The starting design is an 87-residue helical minibinder against Hcp, a type VI secretion system secreted protein from Aquiflexum.

Target sequence: MAKFSDSALLKTKTRGMIYIDLFSGYGQPSTTQIVMKNIQGQEELLMSFDGNVTHHELGSARKLKYNKLEIRTTIHDVHDNPIEKIDMSLSIKVFDLDASEVETNFSMKTIGMGTILYSDFHITIM

Starting binder sequence: MSAMERLLEEIFGGRLQDRGFDLDDAADEVEVAVESYRNQGASRDQIVALLQQHVDADADELGVEEGDITDEDLRRLVDQVYAESDQ

The two are predicted to dock like this:
């Protein structure tokens, strides 16, 4: 299992809408859960999805401002050749369309069959 | 002009407008921040402290110096939002 973690601060407009682009670059299956965390550490599952998304709506800035998001993505290497190394990559961008954006990018080669990439991207919304 | 806009003008002494801020946008920002922290379970005292951190972090942008905006000033803003919510 490979683990990747990053964090960012997203500045938003009060009347904006917040979006996500998420892309696994080599066609591997992926699953994403997005969790909203308050200042007390309580978690609410905001949404989940499989695969890549483009301009997917997370919610209004009014709802999300002054909270934290955790974007938890798992990518599975499912090829059956135990010695073949293949590329894995993940690109996540979160943005208020007319204000600002944050992003994280990760890439690696697999060690062997069944490699799992686990990603946890933390965003403070302001 | 809303009650919150009047209060912001009183507290900041025209400095927001001098820096190019729109008072109705500023009022909306205060209301969203207070409502969000309240919904997250923060007490009024905690919200005042959080707002002070925001003012301190953005002091140059807002045109204020340390101590210009007091905790009592910020409590007035917080109390105004609470009063509007109770209507």
């Amino acid at each position: 299992m490979a683990k990747f973690s990053d964090s960012a601060l997203l500045k938003t407009k009060t009347r904006g809408m917040i979006y996500i682009d998420l892309f696994s670059g080599y066609g591997q299956p992926s699953t994403t859960q997005i969790v909203m965390k308050n200042i007390q550490g309580q978690e609410e599952l905001l949404m989940s999805f499989d695969g890549n998304v483009t301009h997917h709506e997370l919610g209004s800035a009014r709802k999300l401002k002054y909270n934290k998001l955790e974007i938890r993505t798992t990518i599975h290497d499912v090829h059956d050749n135990p010695i073949e190394k293949i590329d894995m990559s993940l690109s996540i961008k979160v943005f208020d369309l007319d204000a600002s954006e944050v992003e994280t990018n990760f890439s690696m080669k697999t060690i062997g069959m069944g490699t799992i990439l686990y990603s946890d991207f933390h965003i403070t919304i302001m | 002009m809303s009650a919150m806009e009047r209060l912001l003008e009183e507290i900041f002494g025209g400095r927001l407008q001098d820096r190019g801020f729109d008072l109705d946008d500023a009022a909306d920002e205060v209301e969203v921040a207070v409502e969000s922290y309240r919904n997250q379970g923060a007490s009024r005292d905690q919200i005042v402290a959080l707002l002070q951190q925001h003012v301190d972090a953005d002091a140059d942008e807002l045109g204020v110096e340390e101590g210009d905006i007091t905790d009592e000033d910020l409590r007035r803003l917080v109390d105004q939002v609470y009063a509007e919510s109770d209507q």

The binder lays its third helix across a patch made largely of target loops and strands. At one end, its Asp28 and Glu29 meet the target's basic Arg15, Arg62 and Lys65. Further along, binder residues Ala33, Ser36, Tyr37 and Gln40 gather around target Tyr66, joined by His54 from the fourth helix. All structures and effects described here are predictions from models, and none has been checked by experiment.

## Design 1: position 32

The binder replacement p.Val32Phe has a negative predicted effect. Valine sits midway along the third helix, against target Thr14, Arg62 and Lys65. With phenylalanine the binder can no longer be placed reliably, perhaps because the ring is a poor match for the space valine fills.

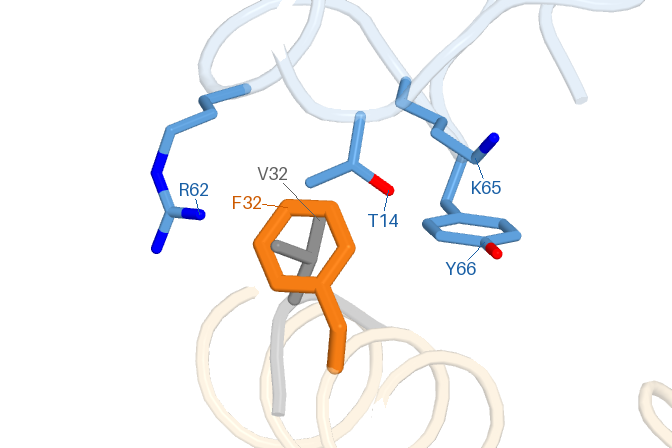
p.Val32Phe, with the old side chain gray, the new one orange, and target Thr14, Arg62, Lys65 and Tyr66 blue. Dashes in these pictures mark polar contacts in a single prediction; the text goes by what most predictions agree on, which may be fewer bonds.

## Design 2: positions 32 and 36

Combining p.Val32Thr with p.Ser36Gln gives a negative predicted effect. Threonine keeps valine's shape but adds polarity. Glutamine lengthens a serine that hydrogen-bonds to the backbone of target Lys65 and rests against Tyr66. The docking becomes uncertain, and either change could be responsible.

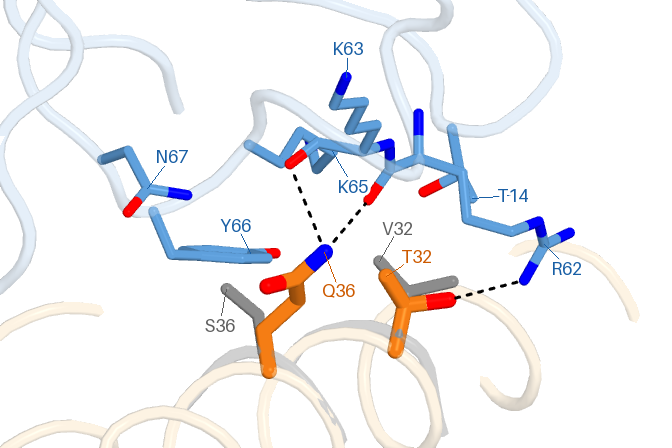
p.Val32Thr and p.Ser36Gln near target Thr14, Arg62, Lys65 and Tyr66.

## Design 3: positions 37 and 42

With p.Tyr37Trp and p.Ala42Tyr, the predicted effect is neutral. Tryptophan keeps the old tyrosine's contact with target Tyr66 but gives up Ile39, which the new tyrosine in the binder's loop now covers. Binder Gln40 loses its contact with target Asn38 and its bond to the Ile39 backbone, and binder Ser36 leaves Tyr66. Gains and losses may cancel, and the starting design stays the current lead.

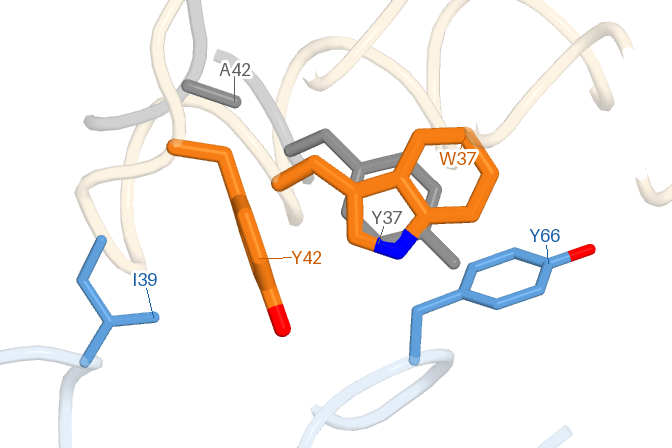
p.Tyr37Trp and p.Ala42Tyr with target Ile39 and Tyr66.

## Design 4: positions 36 and 40

The pair p.Ser36Leu and p.Gln40Met has a strongly negative predicted effect. Both original side chains hydrogen-bond to the target backbone, serine at Lys65 and glutamine at Ile39 and Tyr66. Hydrophobic substitutes cannot readily do that, which may explain why no dependable binding mode emerges.

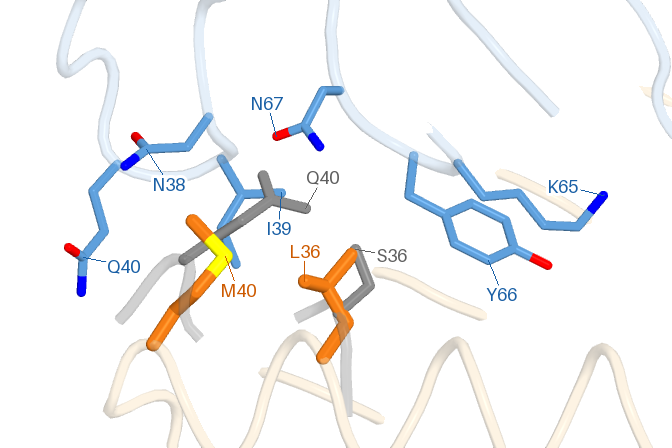
p.Ser36Leu and p.Gln40Met near target Asn38, Ile39, Lys65 and Tyr66.

## Design 5: position 36

For p.Ser36Arg alone, the predicted effect is strongly negative. The binder's position becomes ill-defined. Serine's short reach to the backbone of target Lys65 suggests little room here, and arginine also brings positive charge to an already basic surface.

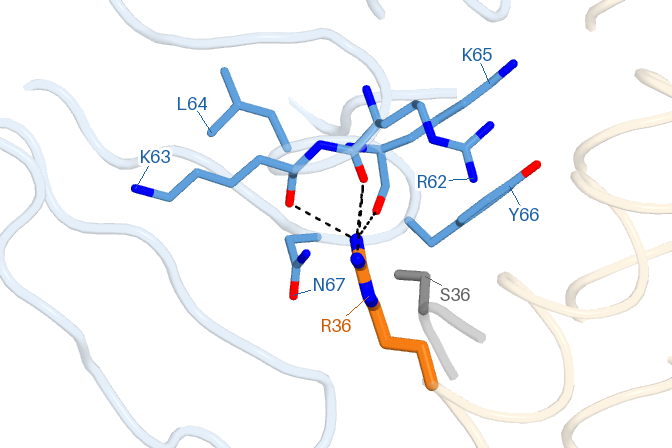
p.Ser36Arg beside target Arg62, Lys65, Tyr66 and Asn67.

## Design 6: positions 32 and 40

Together, p.Val32Ile and p.Gln40Met produce a large negative predicted effect. Isoleucine adds a carbon beside target Thr14, Arg62 and Lys65, while methionine removes the amide that bonds to the target backbone. No trustworthy complex results. Losing the amide is the greater chemical change, but this design cannot separate the two.

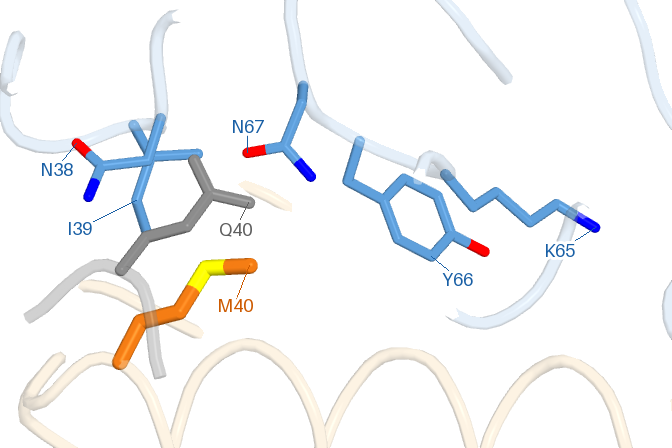
p.Gln40Met among target Asn38, Ile39, Tyr66 and Asn67.

## Design 7: position 29

The predicted effect of p.Glu29Asp is positive. Glutamate hydrogen-bonds to target Thr14 and Tyr66 and forms a salt bridge with Lys65. The shorter aspartate keeps only the Thr14 bond, while binder Glu61 gains a salt bridge to target Lys11. The local contacts do not explain the gain, though the binder may seat itself a little differently. This design becomes the current lead.

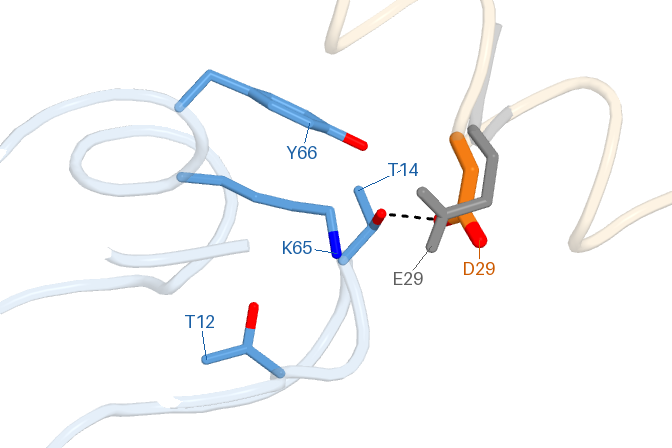
p.Glu29Asp with target Thr14, Lys65 and Tyr66.

## Design 8: positions 32 and 40

Adding p.Val32Ala and p.Gln40Asp to the current lead has a strongly negative predicted effect. Alanine trims a valine that now lies against target Thr14, Arg62 and Tyr66. Aspartate is shorter than glutamine and lacks its hydrogen-bond donor. The model finds no convincing placement, and either loss could contribute.

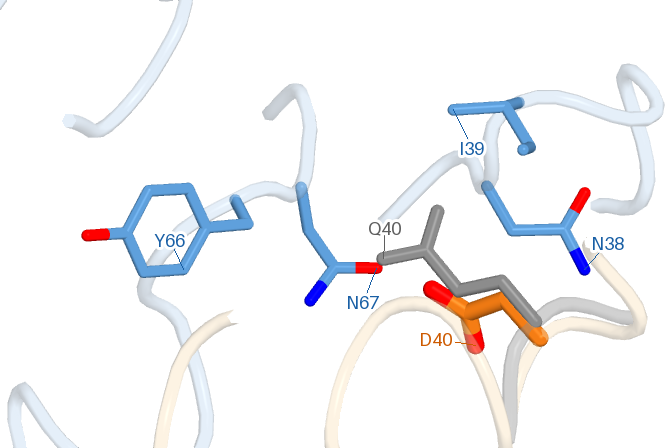
p.Gln40Asp, laid onto the earlier design's pose, with target Asn38, Ile39, Tyr66 and Asn67.

## Design 9: positions 33 and 50

The replacements p.Ala33Leu and p.Leu50Ile leave the prediction essentially unchanged. Leucine 33 rests on target Tyr66 as alanine does, so there seems to be room for it. Position 50, in the fourth helix, loses a marginal contact with target Ile39. Binder Val32 gains contact with target Lys65, while binder Asp58 and Glu61 lose their salt bridges to Lys11. Neither replacement is kept.

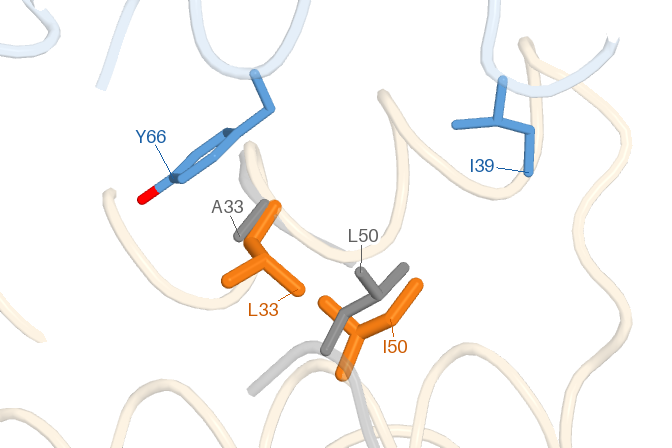
p.Ala33Leu and p.Leu50Ile with target Ile39 and Tyr66.

## Design 10: position 40

On its own, p.Gln40Glu has a large negative predicted effect. Glutamate is almost the same shape as glutamine, yet the binder loses its well-defined position. The likely reason is that glutamine's neutral amide can donate hydrogen bonds to the backbone at target Ile39 and Tyr66, whereas a carboxylate can only accept them and is costly to bury.

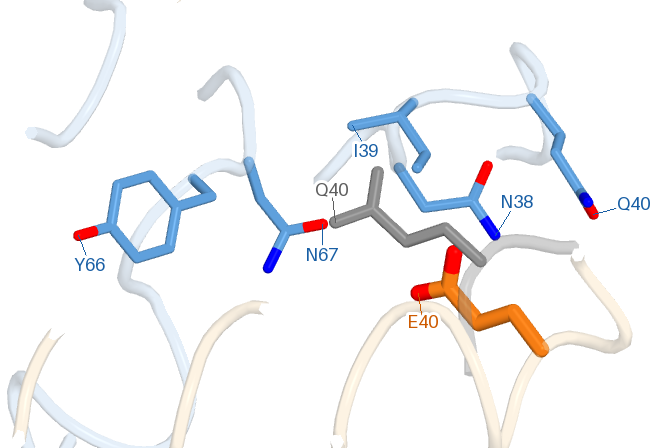
p.Gln40Glu near target Asn38, Ile39, Tyr66 and Asn67.

## Design 11: positions 22 and 28

For p.Asp22Ser with p.Asp28Trp, the predicted effect is strongly positive. Loop position 22 makes no lasting target contact before or after. At 28, salt bridges to target Arg15 and Arg62 give way to an indole lying against Arg15, Ala61, Arg62 and Lys65. Arginine and lysine have long aliphatic stems and positive tips, both good partners for an aromatic face.

Binder Glu35 now pairs with target Arg62, and binder Asp29 trades its Thr14 bond for contact with the Tyr66 ring. Tryptophan is the likelier contributor, though it is not tested apart from the serine. Both pass into the current lead.

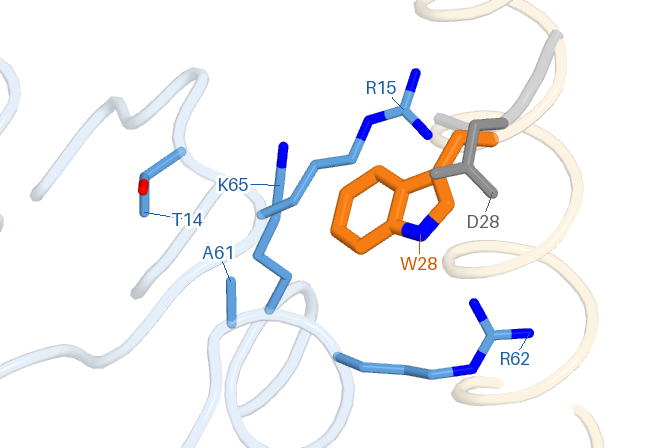
p.Asp28Trp with target Arg15, Ala61, Arg62 and Lys65.

## Design 12: positions 33 and 36

A strongly negative predicted effect follows from p.Ala33Gly and p.Ser36Phe. Glycine removes the methyl touching target Tyr66 and tends to weaken helices. Phenylalanine puts a bulky ring in place of a hydroxyl that now bonds to target Asn67 as well as the Lys65 backbone. Either could account for the unresolved docking.

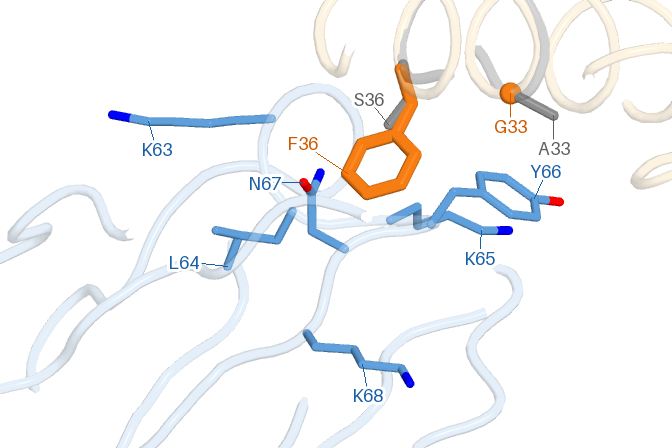
p.Ala33Gly and p.Ser36Phe, laid onto the earlier design's pose, with target Lys65, Tyr66 and Asn67.

## Design 13: position 41

With p.Gly41Asn, the predicted effect is strongly negative. This glycine, in the loop after the third helix, only grazes target Gln40, and asparagine only grazes target Gln40 and Gln42. Further away, binder Asp29 loses its hydrogen bond and packing with target Tyr66. The turn may need glycine's flexibility, but the local contacts hardly explain so large a change.

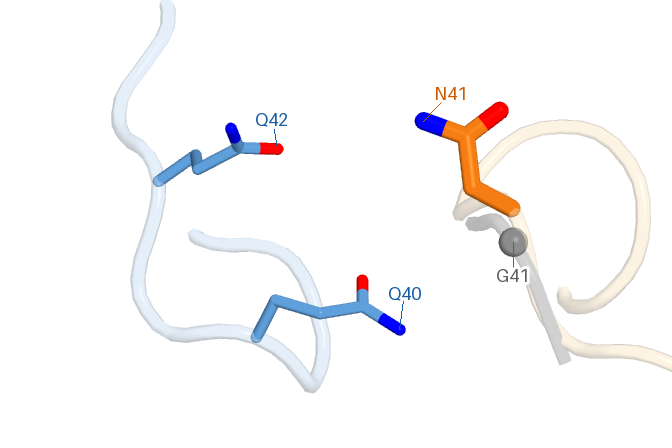
p.Gly41Asn beside target Gln40 and Gln42.

## Design 14: positions 32 and 37

The predicted effect of p.Val32Ile plus p.Tyr37His is large and negative. Both original residues lie against target Tyr66, and valine also meets Arg62. A larger branched side chain and a smaller, more polar ring leave the binder without a clear placement. The fit around Tyr66 may be disturbed from either side.

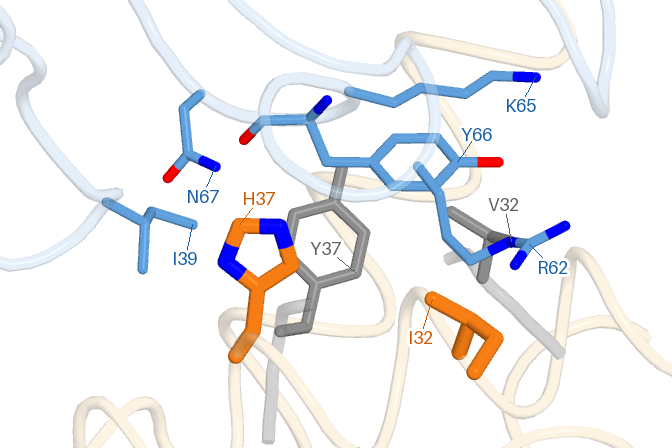
p.Val32Ile and p.Tyr37His near target Ile39, Arg62 and Tyr66.

## Design 15: positions 25 and 35

Making p.Asp25Glu and p.Glu35Asp together gives a strongly negative predicted effect. Both are in the third helix, and both preserve charge. Yet the longer residue 25 exchanges its salt bridge to target Arg15 for a glancing contact, and the shorter residue 35 loses its bridge to Arg62. Reach seems to matter as well as charge, though the two losses cannot be weighed separately.

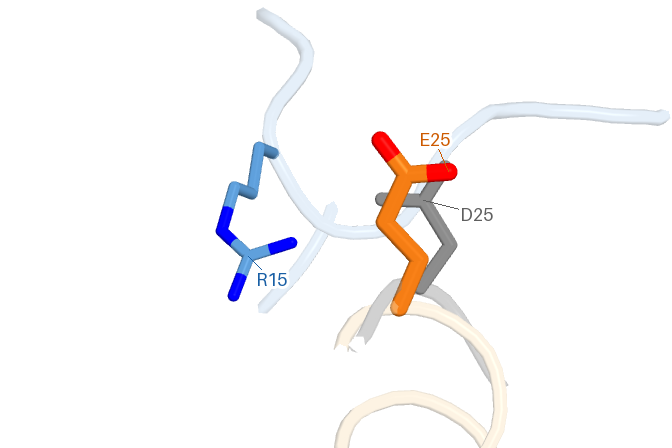
p.Asp25Glu beside target Arg15.

## Design 16: positions 36 and 37

For p.Ser36Val with p.Tyr37Trp, the predicted effect is strongly negative. Valine cannot make serine's bonds to target Lys65 and Asn67, tryptophan enlarges the ring next to Tyr66, and the docking is unreliable. Design 3 accommodates this tryptophan, which casts suspicion on valine, although the background differs.

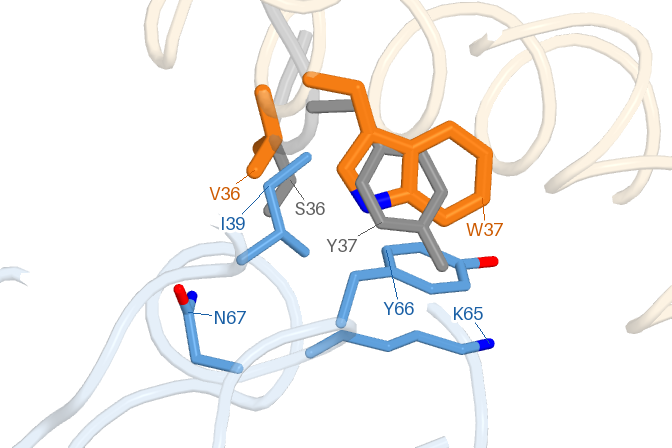
p.Ser36Val and p.Tyr37Trp with target Ile39, Lys65, Tyr66 and Asn67.

## Design 17: position 40

The single replacement p.Gln40Tyr has a large negative predicted effect. In the current lead, this glutamine nestles against target Asn38 and Ile39 and bonds to Asn67 and the backbone of Ile39 and Tyr66. No credible pose is found with tyrosine, whose rigid ring and distant hydroxyl probably cannot reproduce that network.

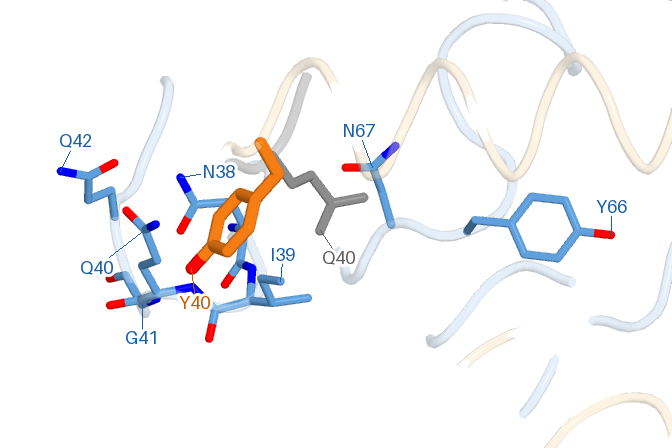
p.Gln40Tyr, laid onto the earlier design's pose, with target Asn38, Ile39, Tyr66 and Asn67.

## Design 18: position 28

With p.Trp28Tyr, the predicted effect is strongly negative. Tyrosine still meets target Arg15 and Arg62, adding a hydrogen bond to Arg62 and contact with Thr14, but it leaves Ala61 and Lys65. Binder Asp29 loses target Lys65 and Tyr66 and returns to Thr14. Binder Val32 and Ser36 gain contacts with Thr14 and Tyr66 respectively, without making up the difference. The broader indole appears to suit this patch better.

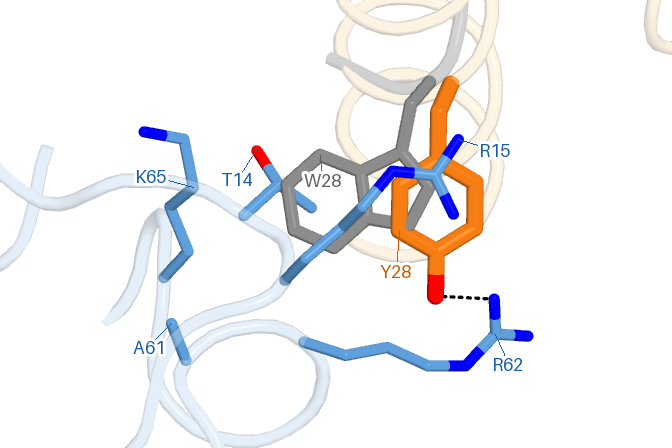
p.Trp28Tyr with target Thr14, Arg15, Ala61, Arg62 and Lys65.

## What the predictions favor

The best design overall is design 11, which carries p.Asp22Ser, p.Asp28Trp and p.Glu29Asp. It is predicted to be far better than the start, and its interface is modelled with confidence.

Final binder sequence: MSAMERLLEEIFGGRLQDRGFSLDDAAWDVEVAVESYRNQGASRDQIVALLQQHVDADADELGVEEGDITDEDLRRLVDQVYAESDQ

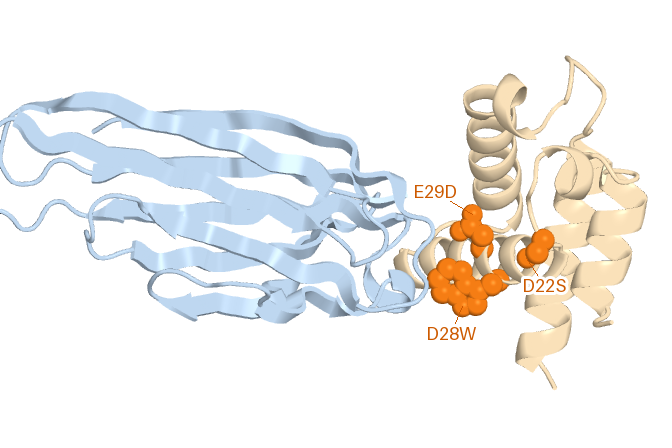
The final complex, with the target pale blue, the binder pale orange, and side chains that differ from the start as orange spheres.

At the target's basic patch, the predictions favor tryptophan at binder position 28, surrounded by acids of suitable length: Asp24 and Asp25 for target Arg15, Asp29 for Lys65, and Glu35 for Arg62. Binder Asp58 adds a salt bridge to target Lys11.

Around target Tyr66, they favor close packing from binder Val32, Ala33, Tyr37 and His54. Leucine at 33 and tryptophan at 37 are each tolerated in one pairing, without gain. Beside the target backbone, they favor the small hydroxyl of binder Ser36 and the neutral amide of binder Gln40. Every design that alters position 32, 36 or 40 fares worse, although many carry a second replacement.

The predictions argue against bulk at 32 or 36, an acid or ring at 40, tyrosine in place of Trp28, asparagine in place of Gly41, and the assumption that aspartate and glutamate are interchangeable.